Designing a nanobody against a Listeria XRE family transcriptional regulator

The target is an XRE family transcriptional regulator from Listeria, or possibly one domain of it: MYVDINGLKKKISEKNKSINNVADYLGIDRSTFYRKLQNGGLTFTIREVHKIVDGIPLSKKEATEIFLCKKSLKCDKQKLVKN

The starting nanobody, numbered sequentially along its chain: DVQLVESGGGLVQPGGSLRLSCAYSGSGFSSYAFDWYRQAPGKERELVAGIDWRRRTGADSTNYADSVKGRFTISRDSAKNTVYLQMNSLKPEDTAVYYCNAMEFDGLDVTQYWGQGTQVTVSS

Backbone model:
Amino acid sequence: MYVDINGLKKKISEKNKSINNVADYLGIDRSTFYRKLQNGGLTFTIREVHKIVDGIPLSKKEATEIFLCKKSLKCDKQKLVKN
Amino acid sequence: DVQLVESGGGLVQPGGSLRLSCAYSGSGFSSYAFDWYRQAPGKERELVAGIDWRRRTGADSTNYADSVKGRFTISRDSAKNTVYLQMNSLKPEDTAVYYCNAMEFDGLDVTQYWGQGTQVTVSS
């Protein structure tokens, strides 16, 4: 299972939010949030995922597609492009 | 244009101290986040320490790799547009090229700037 980082960024952008906004909402440094995105999102805590789902917001379907991305989806390709 | 110039590296004995400087040129120094990374030969680059400004508190927040906690201190001086890494109780394992990294945040975009690096060698 992987995190669809590009899908997450797309949803954040669609809601007119920034790295600053989301980091503030999560209670973490914006550089920390950025590093979690750069490292494939696997260091997000369950509490952070819950806050993201509630705060953006994401639908249940969107949250599943983003945070429980199967390797048969293009999330492996998106991870490779990230670095 | 943003430029970063590291200095203060050198050869030091185990247990010694060095202070690295990262001179920033450009506007907006206070709004940037800064990291120190290091890379030893044959190893991947690793985060050493970071300093970031938190909008919610109006103050700097710092973080450290476990391997340097209690020995290294990151700080910055906005009047001099400079970020520092104070390195105490140096060990041979700290030998690496140290790089300064600046992060400019604009919406979802993050632009990173890197210095050329400064060599730190810890050897008896």
């Amino acid at each position: 299972m992987y995190v669809d980082i590009n899908g997450l960024k797309k949803k954040i952008s669609e809601k007119n939010k920034s790295i600053n906004n989301v980091a503030d909402y999560l209670g973490i440094d914006r550089s920390t949030f950025y590093r979690k995105l750069q490292n494939g999102g696997l260091t997000f805590t369950i509490r952070e995922v819950h806050k993201i789902v509630d705060g953006i917001p994401l639908s249940k379907k969107e949250a599943t597609e983003i945070f429980l991305c199967k390797k048969s989806l293009k999330c492996d390709k998106q991870k490779l492009v990230k670095n | 244009d943003v430029q970063l110039v590291e200095s203060g590296g050198g050869l030091v004995q185990p247990g010694g101290s060095l202070r690295l400087s990262c001179a920033y040129s450009g506007s907006g120094f206070s709004s940037y986040a800064f990291d120190w990374y290091r890379q030893a030969p044959g190893k991947e680059r690793e985060l050493v320490a970071g300093i970031d400004w938190r909008r919610r508190t109006g103050a700097d927040s710092t973080n450290y790799a476990d391997s340097v906690k209690g020995r290294f201190t990151i700080s910055r001086d906005s009047a001099k547009n400079t970020v520092y890494l104070q390195m105490n109780s140096l060990k041979p394992e700290d030998t690496a090229v140290y790089y300064c990294n600046a992060m400019e945040f604009d919406g979802l975009d993050v632009t990173q700037y890197w210095g050329q690096g400064t060599q730190v060698t810890v050897s008896s």

The structures and all effects on binding described here are computed judgments of a modelled interface, not measurements.

What happens if the first round makes the mutation Gln112Glu in the nanobody's CDR3? The design is predicted to bind better, and it becomes the running best. Gln112 lies against the target's Tyr34 and hydrogen bonds to it. Glutamate keeps both interactions and adds a hydrogen bond to the target's Gln38, plausibly because a carboxylate is a strong acceptor on a side chain of similar length.

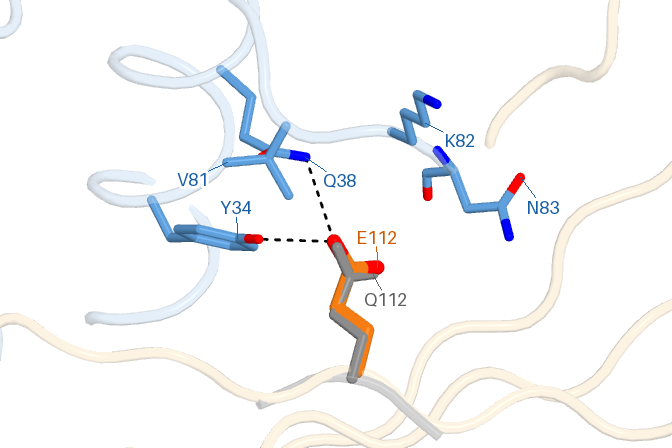
Gln112Glu near the target's Tyr34 and Gln38, with the old side chain in gray, the new one in orange and target residues in blue. Each close-up shows one of several predicted models, with close polar atoms joined by dashes; the description keeps to bonds found in a majority of the models.

How does the nanobody take Tyr32Leu in CDR1 with Asp52Tyr and Arg54Tyr in CDR2? It is predicted to bind much worse, and no reliable complex emerges. Tyr32 only grazes the target's Arg30, but Asp52 forms a salt bridge with that arginine and Arg54 forms one with the target's Asp29. Losing this charge pairing is a likely cause, though the mutations cannot be judged separately.

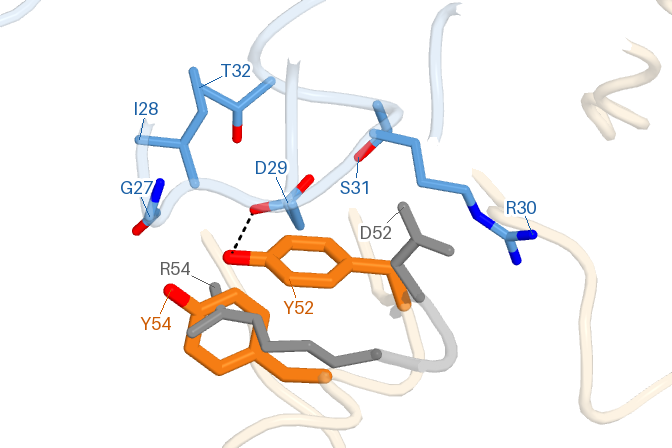
Asp52Tyr and Arg54Tyr near the target's Asp29, Arg30 and Ser31.

What about Phe105Ile, in CDR3? This mutation is predicted to weaken binding. The phenylalanine rests against the target's Ile19, Arg30 and Ser31, and isoleucine no longer reaches Ser31. Elsewhere, the nanobody's Asp52 loses its hydrogen bond to the Arg30 backbone. A branched side chain may fill this space less well than a flat ring.

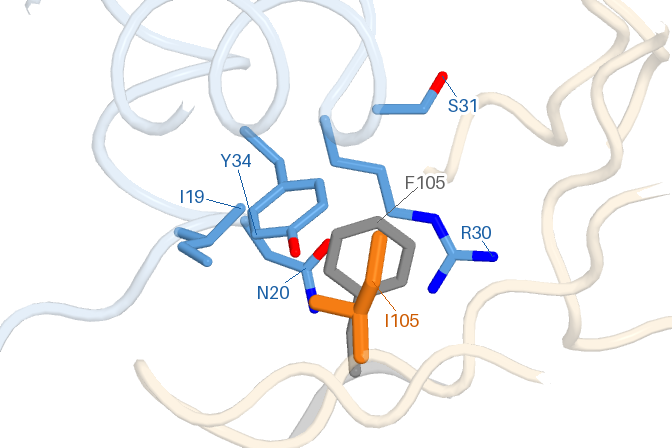
Phe105Ile among the target's Ile19, Arg30 and Ser31.

Suppose a round combines Tyr32Phe in CDR1 with Phe105Thr and Leu108Tyr in CDR3: what follows? Predicted binding is far worse, with no dependable placement on the target. In the running best, Leu108 nestles against the target's Lys9, Ile12, Ser13 and Ser18. Shrinking residue 105 while enlarging residue 108 could spoil the loop's fit, but there are no new contacts to check that against.

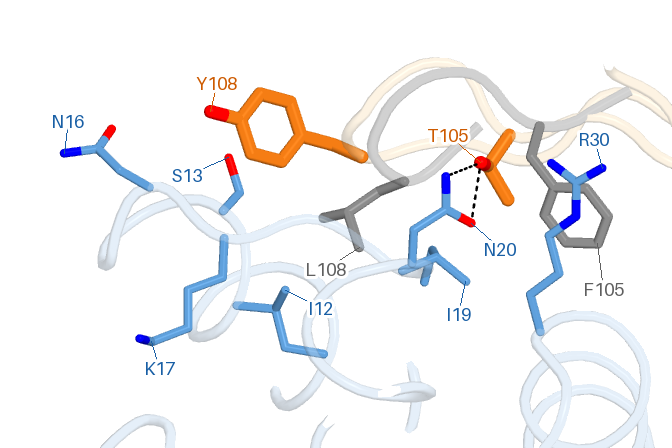
Leu108Tyr and Phe105Thr with the target's Ile12, Ser13, Ile19 and Arg30.

What does Leu108Val do? Predicted binding stays about the same, and the running best keeps its leucine. The shorter valine still meets the target's Lys9, Ile12 and Ser13 and gives up Ser18, which suggests that this contact matters little.

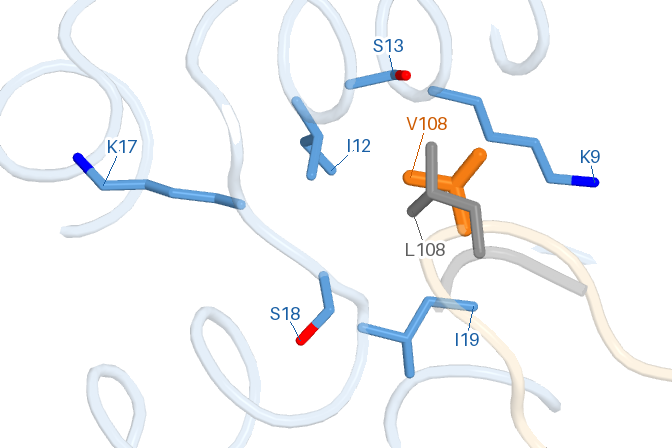
Leu108Val beside the target's Lys9, Ile12, Ser13 and Ser18.

How does Phe105Met fare? The nanobody is predicted to bind worse. Methionine holds on to the target's Arg30 and Ser31 but lets go of Ile19. Isoleucine and methionine each cover only part of the ring's footprint, so being hydrophobic does not seem to be enough here.

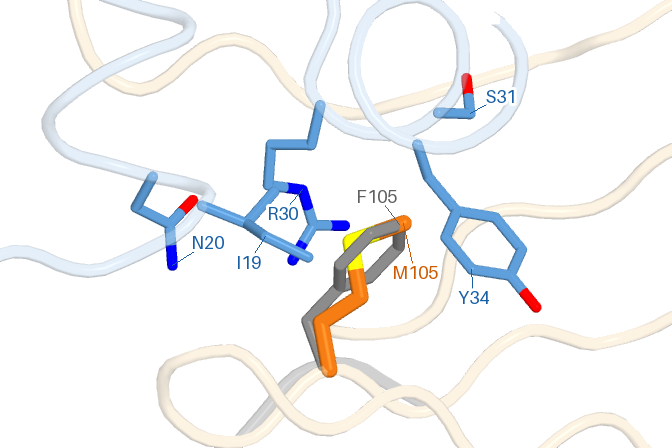
Phe105Met with the target's Ile19, Arg30 and Ser31.

And Phe105Tyr? It is predicted to weaken binding greatly. Tyrosine stays against the target's Ile19 and Arg30, and trades packing on the target's Ser31 for a hydrogen bond to its backbone. Meanwhile the nanobody's Asp52 loses its packing against the target's Asp29 and Arg30, and its bond to the Arg30 backbone. Making room for the hydroxyl may disturb neighboring contacts.

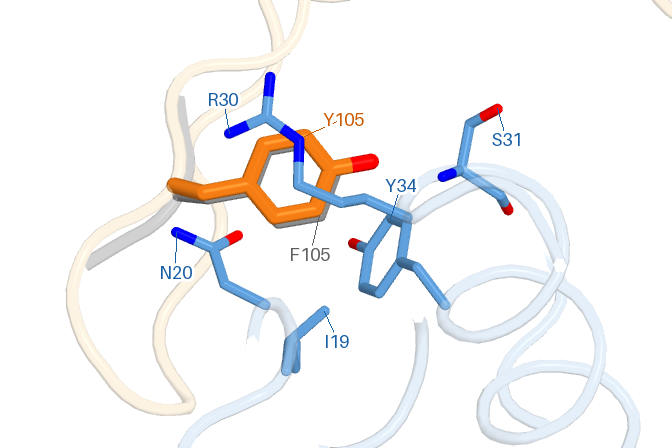
Phe105Tyr alongside the target's Ile19, Arg30 and Ser31.

What comes of Ser31Trp in CDR1 together with Met103Ser and Gly107Asn in CDR3? The result is predicted to bind much worse, and its position on the target is uncertain. The nanobody's Ser31 and Gly107 use their backbones to hydrogen bond with the target's Arg30 and Ile19, respectively, while Met103 lies on the target's Ser31 and Tyr34. Added bulk might obstruct those close approaches, or the lost methionine packing might be responsible.

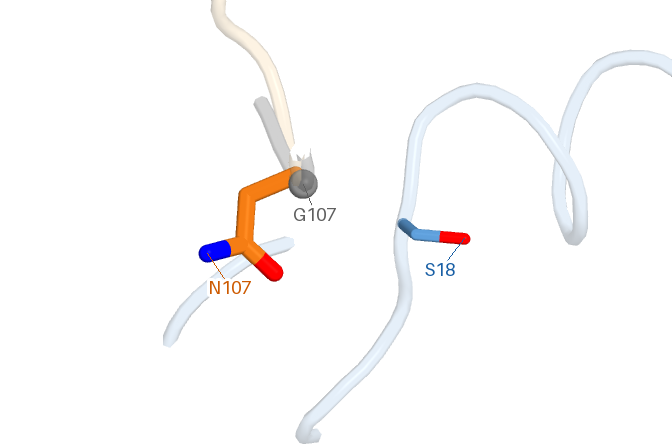
Gly107Asn near the target's Ser18.

Where do Gly50Ala and Arg54Lys in CDR2, plus Leu108Pro in CDR3, lead? Together they are predicted to weaken binding. Ala50 just brushes the target's Arg35, where glycine had no lasting contact. Lys54, although still positive, keeps neither arginine's salt bridge to the target's Asp29 nor its packing on Ile28. Pro108 retains only the target's Ser13. Either loss could account for the decline.

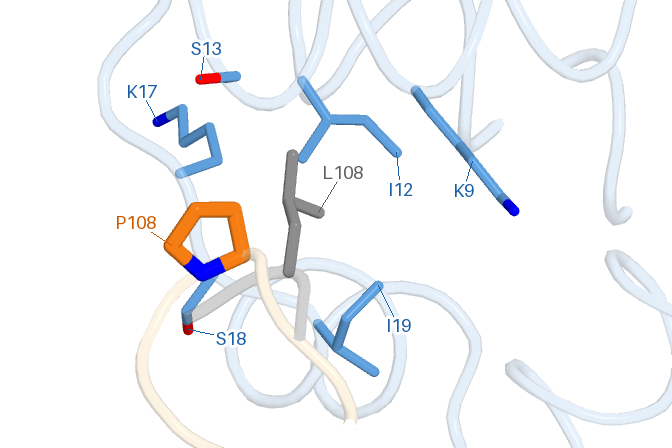
Leu108Pro with the target's Lys9, Ile12, Ser13 and Ser18.

What of Asp52Glu and Thr57Ile in CDR2, combined with Leu108Val? This design is predicted to bind better, and all three mutations pass into the running best. Glu52 repeats aspartate's interactions, including the salt bridge to the target's Arg30 and hydrogen bonds to the target's Ser31, and still sits near the like-charged Asp29. Residue 57 has no steady contact before or after, Val108 again gives up Ser18, and the nanobody's Phe105 slips off Ser31. Leu108Val alone was neutral, which points toward CDR2, but the contacts do not explain the gain.

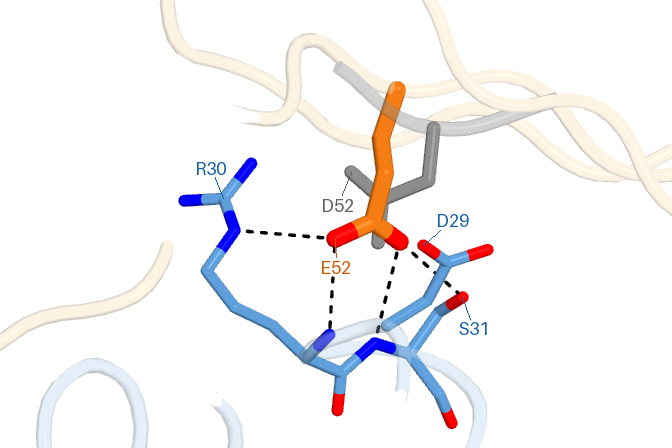
Asp52Glu beside the target's Asp29, Arg30 and Ser31.

What is the effect of Arg56Asn in CDR2? It is predicted to leave binding essentially unchanged, and it is not kept. Both side chains merely skim the target's Asp24. The nanobody's Arg55 picks up a salt bridge to that aspartate, perhaps making up for the charge removed next door.

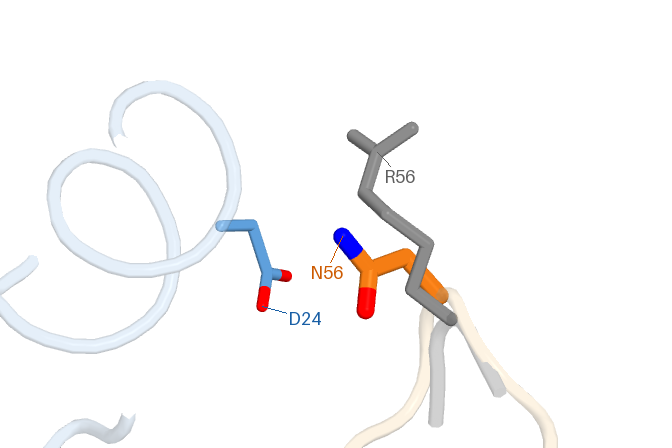
Arg56Asn near the target's Asp24.

How do Tyr32Phe and Asp35Phe in CDR1 play out with Phe105Thr? They are predicted to weaken binding sharply. Residue 32 still only grazes the target's Arg30. Phe35 exchanges a salt bridge with the target's Arg35 for packing on the target's Ser31. Thr105 keeps the target's Ile19 and hydrogen bonds to Asn20, but leaves Arg30 and Tyr34, both of which the ring touches in the running best. The nanobody's Glu112 also loses its bond to Gln38. The new contacts apparently fall short of replacing the old.

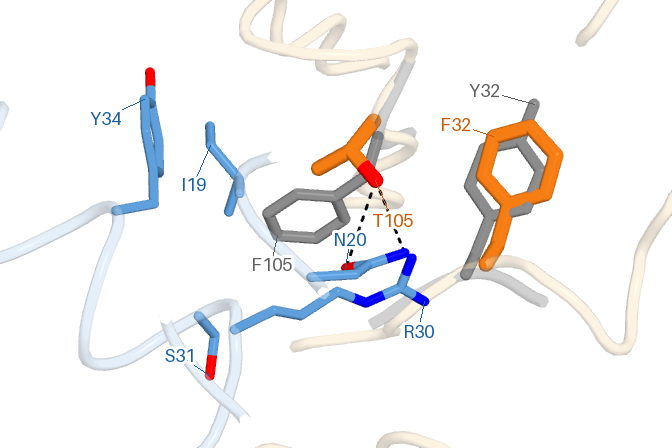
Phe105Thr and Tyr32Phe with the target's Ile19, Asn20, Arg30 and Tyr34.

What does Phe105Tyr do in the current running best? Once again the design is predicted to bind worse, though less severely. Tyrosine bonds to the backbone of the target's Ser31 as before and gives up Tyr34, while the nanobody's Met103 loses its packing on Ser31. In both settings, the added hydrogen bond seems to come at the expense of nearby packing.

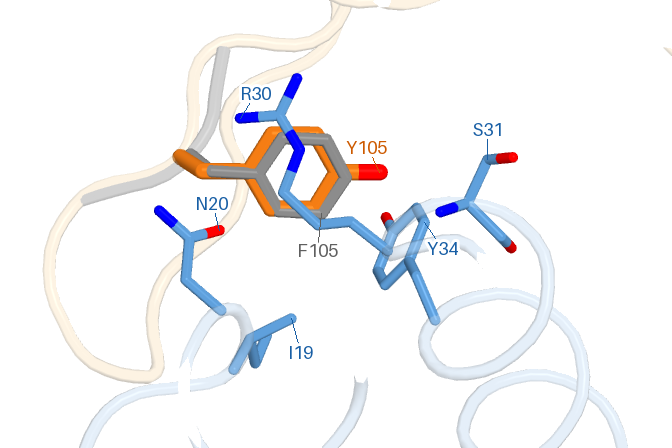
Phe105Tyr with the target's Ile19, Arg30, Ser31 and Tyr34.

What if a round brings Ser31Gly, Glu52Asn and Arg56Val? Weaker binding is predicted. Gly31 preserves the backbone hydrogen bond to the target's Arg30, and Val56 drops a marginal contact with Asp24. Asn52 still bonds to the target's Ser31 but loses its hold on Arg30, salt bridge included. That is the likeliest cost, though it is not isolated, and a new salt bridge from the nanobody's Glu112 to the target's Arg35 does not rescue the design.

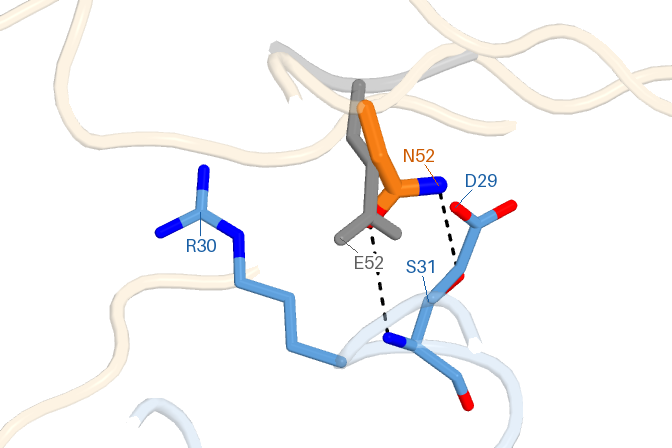
Glu52Asn beside the target's Asp29, Arg30 and Ser31.

What do Ser31Asp, Tyr32Arg and Asp35Ser, all in CDR1, amount to? They are predicted to strengthen binding, and the running best takes on all three. Asp31 keeps the backbone hydrogen bond to the target's Arg30 and adds a salt bridge to it. Arg32 grazes that residue, as tyrosine did. Ser35 replaces the salt bridge to the target's Arg35 with a hydrogen bond, and the nanobody's Glu112 loses its bond to Tyr34. Another acid beside Arg30 is an appealing explanation, but no round tests it alone.

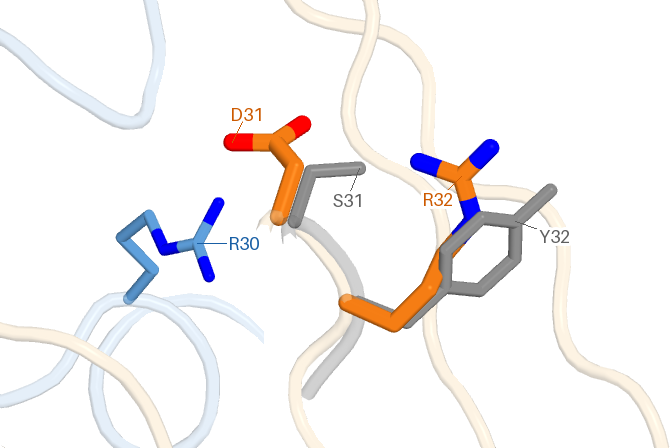
Ser31Asp and Tyr32Arg at the target's Arg30.

How does CDR3 respond to Phe105Leu, Gly107Leu and Val108Leu? The design is predicted to bind far worse, and no trustworthy complex is found. Leucine has already served at 108, so suspicion falls on the other two mutations. One removes the ring from the target's Ile19 and Arg30, and the other adds bulk where the nanobody's backbone bonds to that of Ile19.

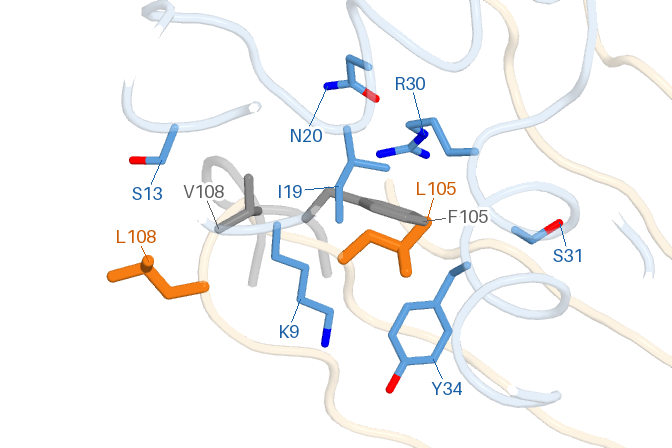
Phe105Leu and Val108Leu with the target's Ser13, Ile19 and Arg30.

What about Val110Tyr, also in CDR3? It is predicted to weaken binding substantially. Like valine, tyrosine leans on the target's Tyr34, and it adds a hydrogen bond to Gln38. The nanobody's Asp109 and Phe105 gain contacts with Tyr34 too, but Phe105 leaves the target's Ile19 and Val108 leaves Ile12 and Ser13. The larger side chain seems to draw the loop off that largely hydrophobic patch.

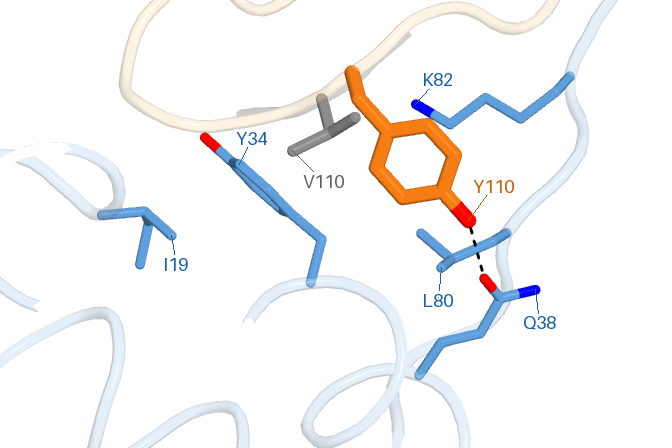
Val110Tyr near the target's Ile19, Tyr34 and Gln38.

And what follows from Ala33His in CDR1 with Phe105Gly and Val110Leu? Binding is predicted to be much worse, with no credible arrangement of the two proteins. Ala33 sits at the edge of the target's Arg30 and Ser31, and Val110 on Tyr34. Both grow larger while residue 105 loses its side chain altogether. Any of these could contribute, though the missing ring fits the earlier rounds.

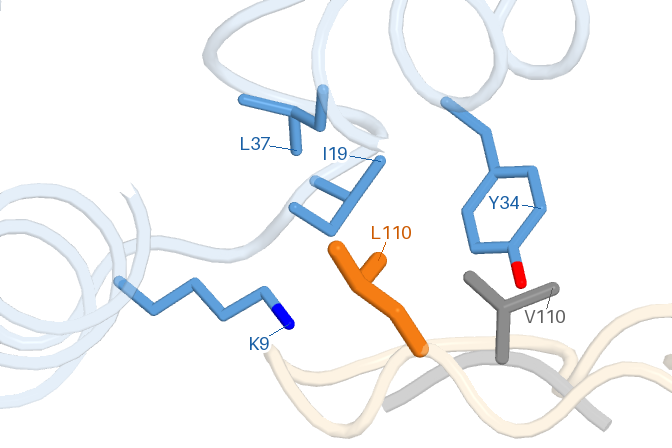
Val110Leu with the target's Ile19 and Tyr34.

The best design overall carries Ser31Asp, Tyr32Arg, Asp35Ser, Asp52Glu, Thr57Ile, Leu108Val and Gln112Glu. It is predicted to bind far better than the starting nanobody, with a confidently modelled interface: DVQLVESGGGLVQPGGSLRLSCAYSGSGFSDRAFSWYRQAPGKERELVAGIEWRRRIGADSTNYADSVKGRFTISRDSAKNTVYLQMNSLKPEDTAVYYCNAMEFDGVDVTEYWGQGTQVTVSS

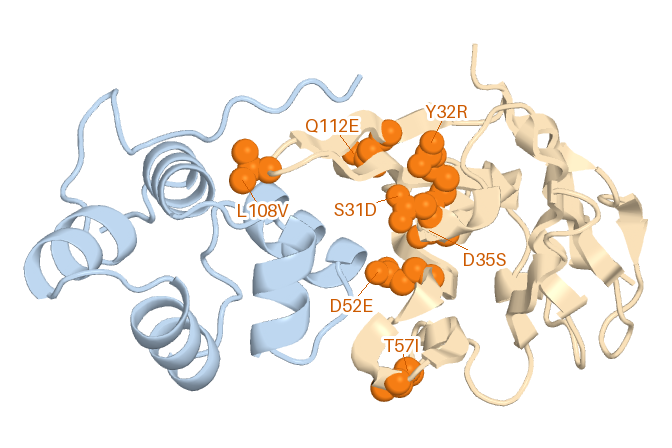
The final complex, with the target in pale blue, the nanobody in pale orange and the side chains that differ from the start as orange spheres.

So what does this target want from a binder? Around the target's Asp29, Arg30 and Ser31, the predictions favor complementary charges: acids at nanobody positions 31 and 52 facing Arg30, and arginine at 54 facing Asp29. The target's Arg35 accepts a small polar partner at 35, supported by the framework's Tyr37 and Leu47.

In CDR3, the predictions favor phenylalanine at 105 against the target's Ile19 and Arg30, and valine or leucine at 108 against Ile12 and Ser13. Gly107 bonds to the Ile19 backbone, and Met103 and Val110 cover Tyr34, although the glycine and methionine were only ever changed alongside other residues. Glutamate at 112 is favored for reaching Gln38, while position 56 appears more forgiving.

The predictions argue against replacing Phe105, removing the charge at 52, or putting bulk at 107 or 110. They also warn against buying a hydrogen bond with existing packing, since tyrosine makes that trade at both 105 and 110 and is predicted to bind worse each time.